# Fitting a nanobody to a helical face of indole-3-glycerol phosphate synthase

A surface that mixes leucine, valine and alanine with glutamate and lysine poses a chemical problem: a binder must cover the nonpolar side chains while leaving the charged groups either water or a partner. The target here, indole-3-glycerol phosphate synthase from *Magnetococcus marinus*, presents such a surface, built mostly from helices.

Target sequence: MDILQKIMQQKAQEVAIRRGQVSEAALLQRVKYAPPTQGFAHALLSRAQQGQNGVIAEVKRGSPSKGRIYPEHLAWQPAQIAESYRANGAACISCLTDETFFMGHDAFLQAIRAAVACPVLRKDFLYHSYQVVEARSLGADAILLIMAVLETPQAQELEAAARELGMDVLVEVHDERELEQAHELKTPLMGVNNRNLKTFVTDIETSFRLAARMEKGRLAISESGLNTPEDLARLNEAGIFSFLIGESLMRGGEPGGALAQLLGREVV

Starting nanobody: QVQLQESGGGLVQAGGSLRLSCVASGRTISGNLMVWFRQAPGKERKFVAAILASLTGYAESVKGRFTISRDNAKNTVHLQMNSLKPEDTAVYYCHSYNFRTQEQYWGKGTQVTVSS

Co-folded model of the target and the binder:
Amino acid sequence: MDILQKIMQQKAQEVAIRRGQVSEAALLQRVKYAPPTQGFAHALLSRAQQGQNGVIAEVKRGSPSKGRIYPEHLAWQPAQIAESYRANGAACISCLTDETFFMGHDAFLQAIRAAVACPVLRKDFLYHSYQVVEARSLGADAILLIMAVLETPQAQELEAAARELGMDVLVEVHDERELEQAHELKTPLMGVNNRNLKTFVTDIETSFRLAARMEKGRLAISESGLNTPEDLARLNEAGIFSFLIGESLMRGGEPGGALAQLLGREVV
Amino acid sequence: QVQLQESGGGLVQAGGSLRLSCVASGRTISGNLMVWFRQAPGKERKFVAAILASLTGYAESVKGRFTISRDNAKNTVHLQMNSLKPEDTAVYYCHSYNFRTQEQYWGKGTQVTVSS
Repeated sequence: MDILQKIMQQKAQEVAIRRGQVSEAALLQRVKYAPPTQGFAHALLSRAQQGQNGVIAEVKRGSPSKGRIYPEHLAWQPAQIAESYRANGAACISCLTDETFFMGHDAFLQAIRAAVACPVLRKDFLYHSYQVVEARSLGADAILLIMAVLETPQAQELEAAARELGMDVLVEVHDERELEQAHELKTPLMGVNNRNLKTFVTDIETSFRLAARMEKGRLAISESGLNTPEDLARLNEAGIFSFLIGESLMRGGEPGGALAQLLGREVV
Repeated sequence: QVQLQESGGGLVQAGGSLRLSCVASGRTISGNLMVWFRQAPGKERKFVAAILASLTGYAESVKGRFTISRDNAKNTVHLQMNSLKPEDTAVYYCHSYNFRTQEQYWGKGTQVTVSS
């Protein structure tokens, strides 16, 4: 069983437990008290329209492929990391909430939402509309839909729920088949993951290949394998100004400083 | 401005069924959380059922007996009430909440009376 299948099996068990603890009815009532969303898509589109790099800076403690990424000897302070990201040029924040495989937690998202005044993506593995309403109740401004694990009608239903809740959707694709499926969605935000989730091989050429095939009006967002300003400059030459970056920012233990350096800014 | 109009209430024997409708005018209900509440005499208004996109939720006391549905083409929300009990007697209110505008609206209610 590949890692993606393991993640989705675990996620199904987690959702079943959560639905037993907080019913759909209770969650629908709770979500009415969530603050208005901040414009996740707008933050990225406005930067790209001005030819400026828009980074979704990711708060990521670990991953299935790398294990622990953020140094173990440093205190884990997700809110402070997000504040530093924002001060050092982040357009948006991404927060891993998957516990088992990414060492994430819902509490990290809540802490980040309370600490920063910029849009926040809940980075998790969604398959059920319960999780979409849950994301809104936690303060997310956007959700992630991964075409590798969703049928097109299922993704459309989840997108509809997110849009009704005032959230934006980042749809993630890995190849041309998934891109064509994603074109059936309304979101402009097209995340191209350069990392194969089964083999963990990372190839930045995936972004160039898929961006060339995107429908007019879609915003390409390059994910994974982005380490240097030269990587971003190369993608800029292809008209790609939006990026989701985590591992390379987190592994040195000074994520805000790493972001500033990546963007060619003075560290704050 | 949204106006909500409930209909379909009335007198019914215990064990019977009723179908309530809530028709919205002024603006589409697409993109809104739609909720049914009820208020028994001398008691607080209580949640009955809600629908948002494909997600539905029910109060424990009505689970398995009531079904909420939405017809966006007719701008209508329904509450199918089966196996009615005297304790379901109340005025039933339709409520609309839009997350993007934070606007909310209430209907005037429809009376449901379940005789034993």

Residues are numbered sequentially along each chain, without an antibody numbering scheme. All structures and outcomes here are computed, and none has been confirmed by experiment. Each variant is made from, and compared with, the parent sequence, meaning the best design up to that point.

## 1. Asparagine in place of Leu52

Asparagine in place of Leu52, in the binder's CDR2, is predicted to be severely damaging. The leucine rests against target Leu28, Glu164 and Leu165, whereas the variant cannot be placed on the target with confidence. A polar amide is probably a poor partner for the target's leucines, and Leu52 stays.

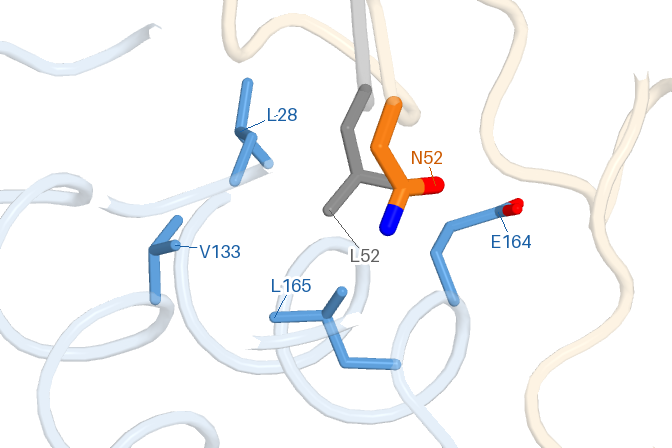
Asparagine (orange) in place of binder Leu52 (gray), with target Leu28, Val133, Glu164 and Leu165 in blue. The close-ups each come from a single predicted structure, whose polar contacts are dashed; the text follows the consensus of the predictions, so the two can differ.

## 2. Histidine in place of Leu55

Histidine in place of Leu55, also in CDR2, is strongly disfavored by the calculation. Leucine lies against target Glu24, Leu28 and Val133, but with histidine no reliable complex emerges. The imidazole may be too polar for this patch, and the swap is dropped.

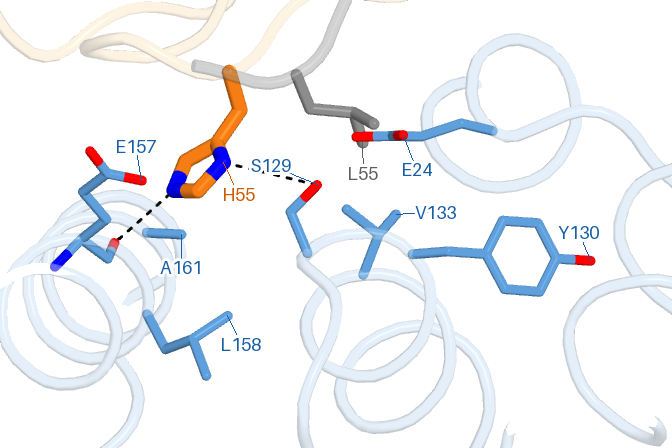
Histidine in place of binder Leu55, with target residues including Glu24, Tyr130 and Val133.

## 3. Tyrosine in place of Leu55

Tyrosine in place of the binder's Leu55 is predicted to be very damaging. Leucine's contacts with target Glu24, Leu28 and Val133 give way to an uncertain arrangement, so either the ring's size or its hydroxyl could be responsible. The parent sequence is unchanged.

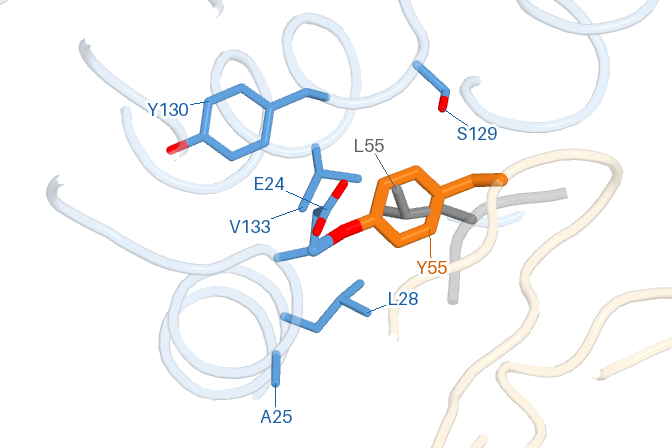
Tyrosine in place of binder Leu55, with target residues including Glu24, Leu28, Tyr130 and Val133.

## 4. Tyrosine in place of Leu52, serine in place of Gly57

The calculation strongly disfavors tyrosine in place of Leu52 together with serine in place of Gly57, both in CDR2. In the parent sequence, Gly57 only grazes target Glu24, Ala25 and Leu28, while Leu52 is well seated. The variant has no dependable pose and is discarded, with the effects of its swaps unseparated.

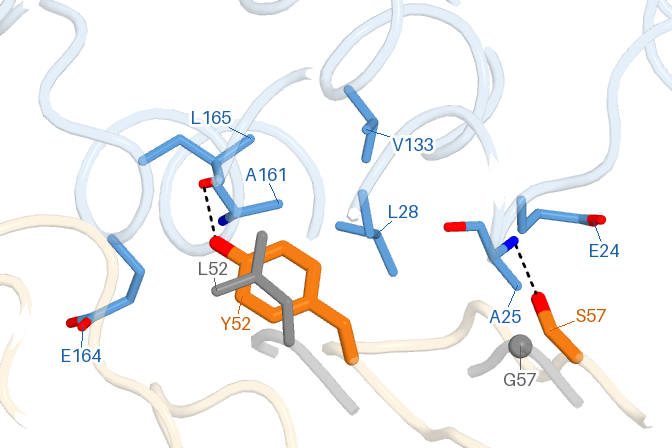
Tyrosine and serine in place of binder Leu52 and Gly57, with target residues including Ala25, Leu28 and Leu165.

## 5. Phenylalanine in place of Leu55

Phenylalanine in place of the binder's Leu55 is predicted to be advantageous. The ring keeps the contacts with target Glu24, Leu28 and Val133 and extends to Ser129 and Tyr130, although binder Phe47 loses touch with target Gln29.

A broader nonpolar face seems to cover this patch more fully. Since tyrosine differs only by a hydroxyl, its result probably reflects that group's polarity or added length. Phe55 enters the parent sequence.

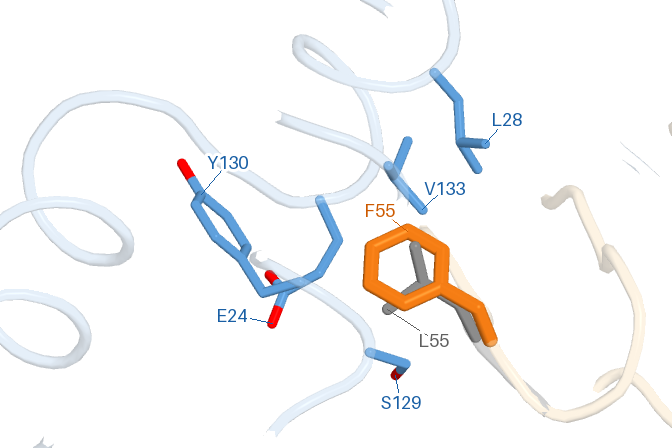
Phenylalanine in place of binder Leu55, with target Glu24, Leu28, Ser129, Tyr130 and Val133.

## 6. Alanine in place of Leu52

Alanine in place of the binder's Leu52 is heavily disfavored by the calculation. The leucine now sits against target Glu164 and Leu165, and shortening it leaves no convincing complex. Being nonpolar is apparently insufficient without the reach to meet those residues, so leucine is retained.

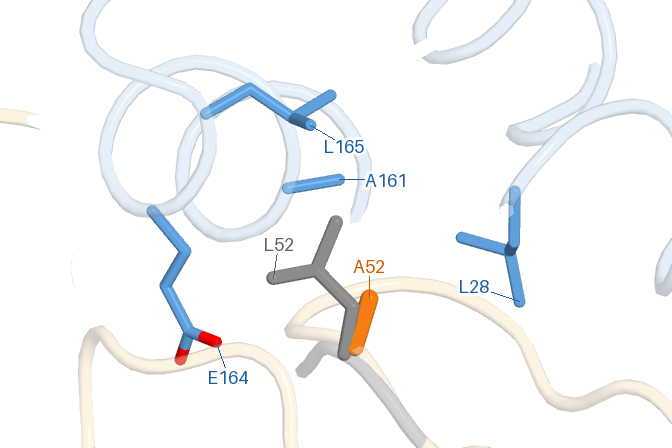
Alanine in place of binder Leu52, overlaid on the parent's pose, with target Leu28, Ala161, Glu164 and Leu165.

## 7. Glycine in place of Ala53 and Phe55

With glycine in place of both Ala53 and Phe55 in CDR2, the predicted damage is large. Ala53 touches target Ala161 and makes a backbone hydrogen bond to target Glu164, while Phe55 covers the patch around target Val133. The variant cannot be positioned reliably and is set aside. Lost packing and a more flexible loop may both contribute.

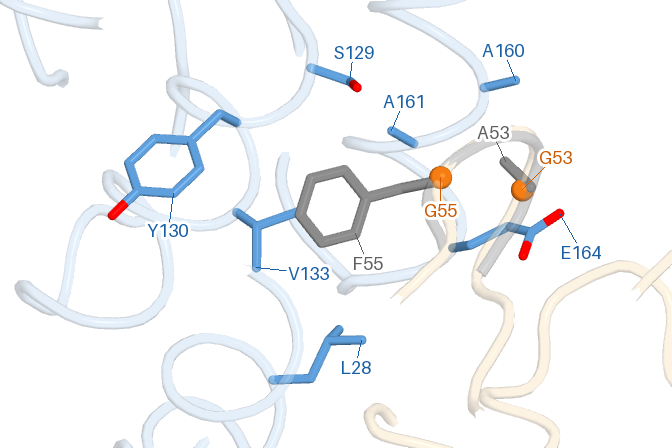
Glycines in place of binder Ala53 and Phe55, overlaid on the parent's pose, with target residues including Tyr130, Val133, Ala161 and Glu164.

## 8. Serine in place of Gly31, histidine in place of Leu52

Serine in place of Gly31 in CDR1, combined with histidine in place of Leu52, is strongly disfavored by the calculation. Gly31 merely brushes target Glu164, whereas Leu52 presses on that residue and target Leu165. The variant's placement is uncertain. Earlier results make the loss of leucine the likelier cause, but it is not isolated here, and neither swap is kept.

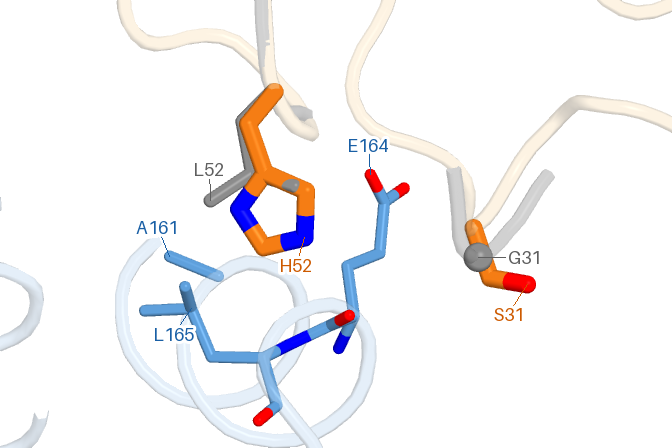
Serine and histidine in place of binder Gly31 and Leu52, overlaid on the parent's pose, with target Ala161, Glu164 and Leu165.

## 9. Phenylalanine in place of Tyr97

The calculation favors phenylalanine in place of Tyr97, in CDR3. In the current parent sequence the tyrosine makes only glancing contact with target Lys32, while phenylalanine settles against it. Lysine carries its charge at the end of a hydrocarbon chain, and removing the hydroxyl may let the ring lie closer to that chain. Phe97 is carried forward.

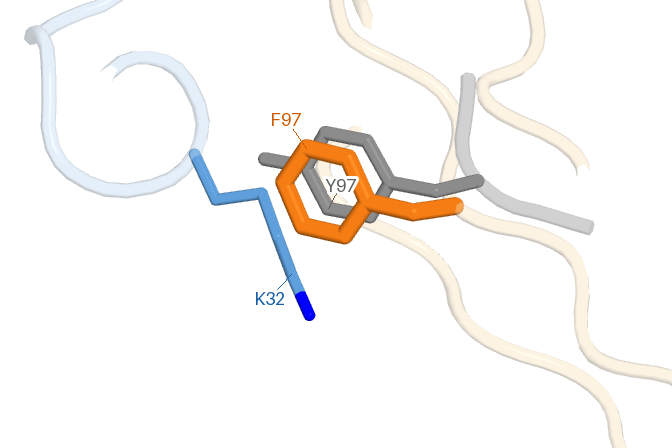
Phenylalanine in place of binder Tyr97, with target Lys32.

## 10. Isoleucine in place of Ala53, leucine in place of Phe55

Isoleucine in place of Ala53 with leucine in place of Phe55 is predicted to be tolerated, with little net change. Binder Ile53 still touches target Ala161, but target Glu164 loses both the backbone hydrogen bond from this position and its salt bridge with binder Arg70. Leu55 gives up target Ser129, while binder Phe99 gains contact with target Lys32.

The contacts do not readily explain why these losses cost so little. Without a gain, the parent sequence stands.

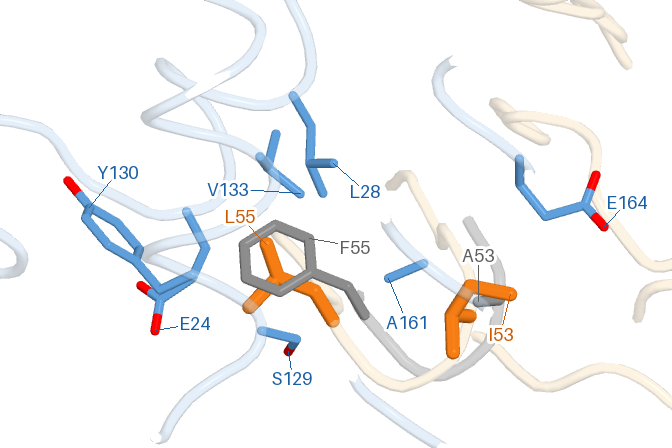
Isoleucine and leucine in place of binder Ala53 and Phe55, with target residues including Ser129, Val133, Ala161 and Glu164.

## 11. Proline in place of Ala50, leucine in place of Phe55

Proline in place of Ala50 with leucine in place of Phe55, both in CDR2, is predicted to be highly damaging. Alanine hardly reaches target Leu28, whereas proline meets both it and target Ala25. Leu55 loses target Ser129 and Tyr130, and binder Phe99 gains target Lys32.

Because Leu55 is tolerated in the previous pairing, suspicion falls on proline, which restricts the backbone and lacks an amide hydrogen. That remains an inference, and both swaps are dropped.

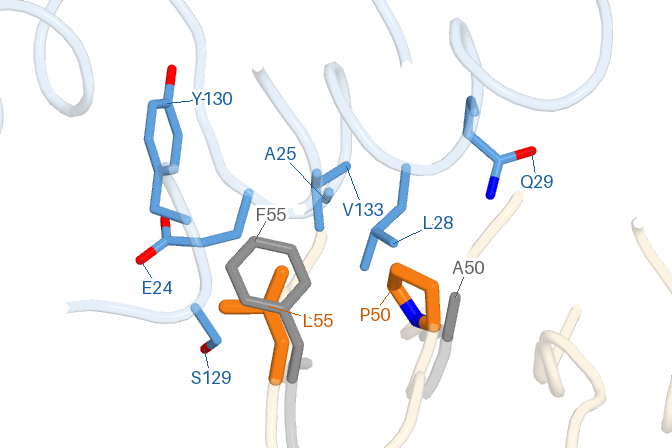
Proline and leucine in place of binder Ala50 and Phe55, with target residues including Ala25, Leu28, Ser129 and Tyr130.

## 12. Serine in place of Phe97

Serine in place of the binder's Phe97 is sharply disfavored by the calculation. The ring's contact with target Lys32 disappears, serine finds no lasting partner, and binder Leu33 also parts from that lysine. A small polar side chain seems unable to cover the lysine's hydrocarbon chain, so Phe97 remains.

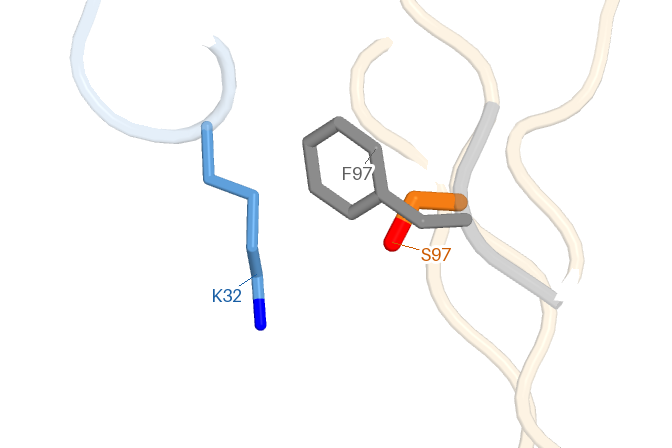
Serine in place of binder Phe97, with target Lys32.

## 13. Tryptophan in place of Leu52

Tryptophan in place of the binder's Leu52 is predicted to do substantial damage. The indole keeps target Leu165 and trades Glu164 for Leu28, Val133 and Ala161. Binder Phe99 and Arg100 also gain contacts, with target Lys32 and Glu164 respectively.

However, binder Ala53 loses target Ala161 and its hydrogen bond to Glu164, and binder Leu33 leaves target Lys32. The bulky ring appears to win its contacts by displacing its neighbor, and it is not adopted.

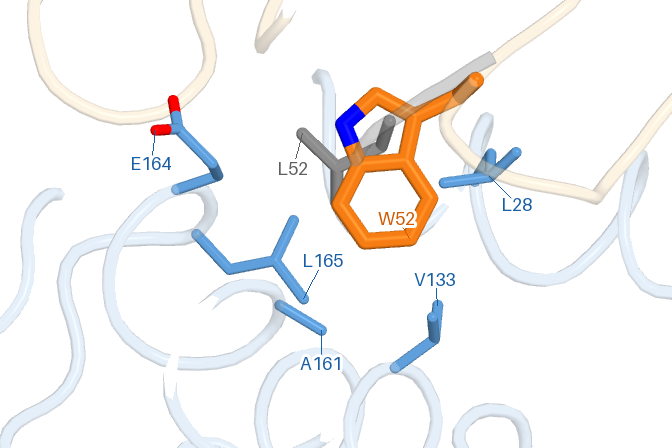
Tryptophan in place of binder Leu52, with target Leu28, Val133, Ala161, Glu164 and Leu165.

## 14. Alanine in place of Ser30, arginine in place of Tyr58

Alanine in place of Ser30 in CDR1, with arginine in place of Tyr58 in CDR2, is favored by the calculation. Ser30 skims target Glu164, while alanine has no persistent contact. Arginine, like the tyrosine, only grazes target Ala25.

Elsewhere, binder Ala53 adds target Ala160, and binder Arg100 recovers a hydrogen bond to the backbone of target Arg163 that the starting design also makes. The benefit may therefore be indirect, and neither swap can take sole credit. Both join the parent sequence.

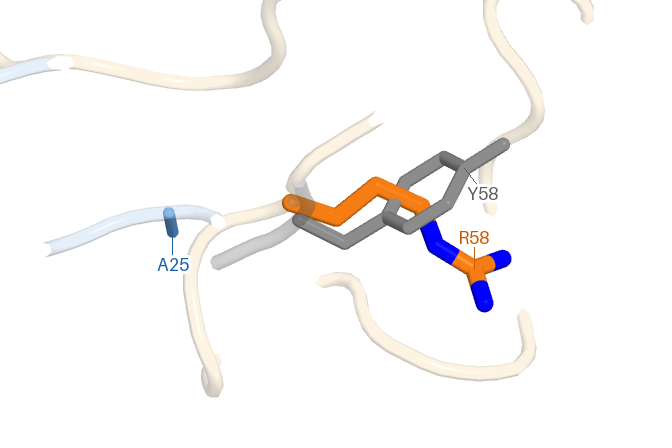
Arginine in place of binder Tyr58, with target Ala25.

## 15. Valine in place of Ala53, tyrosine in place of Arg100

Valine in place of Ala53 in CDR2, with tyrosine in place of Arg100 in CDR3, is predicted to be severely damaging. Both positions keep their hydrogen bonds and existing contacts. Valine adds packing against target Glu164, and tyrosine against target Arg163. The contacts do not account for the result, and the parent sequence is kept.

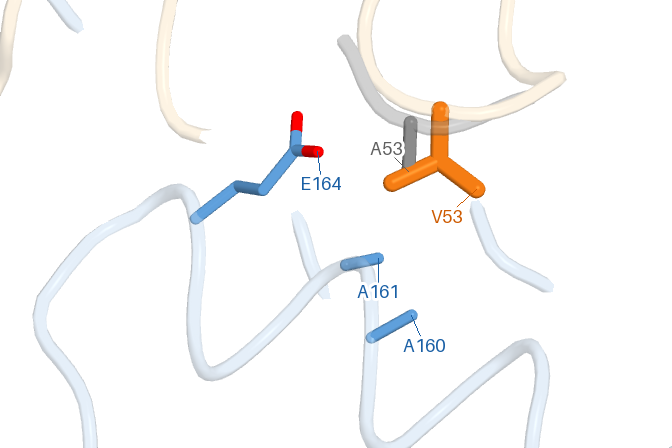
Valine in place of binder Ala53, with target Ala160, Ala161 and Glu164.

## The resulting design

The best design overall is variant 14, carrying Ala30, Phe55, Arg58 and Phe97. The calculation favors it by a wide margin over the starting nanobody, and its interface is modelled with confidence.

Final sequence: QVQLQESGGGLVQAGGSLRLSCVASGRTIAGNLMVWFRQAPGKERKFVAAILASFTGRAESVKGRFTISRDNAKNTVHLQMNSLKPEDTAVYYCHSFNFRTQEQYWGKGTQVTVSS

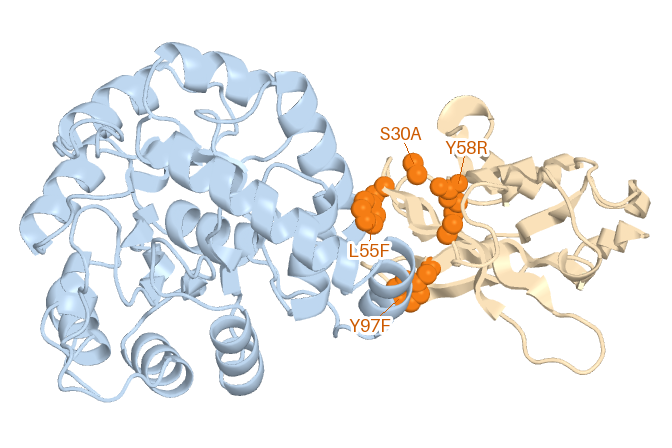
The final complex, with the target pale blue, the binder pale orange and the side chains that differ from the start as orange spheres.

## What this target wants from a binder

The predictions favor a nonpolar center of well-matched size. In CDR2, that means leucine at position 52 against target Glu164 and Leu165, and phenylalanine at 55 across the patch around target Leu28, Tyr130 and Val133. In CDR3, they favor phenylalanine at 97 on target Lys32, alongside binder Phe99.

Polar links surround this center in the final model. Target Glu164 pairs with binder Arg70 and the backbone of Ala53, target Glu157 with binder Ser54, and the backbone of target Arg163 with binder Arg100. None of these links is probed alone, and binder Ala30 and Arg58 are supported only as a pair.

The calculation argues against polar side chains at binder positions 52, 55 and 97, against shrinking or enlarging Leu52, and, less certainly, against proline at 50 or paired glycines at 53 and 55. Extra contacts alone are a poor guide, since several variants that gain them are strongly disfavored.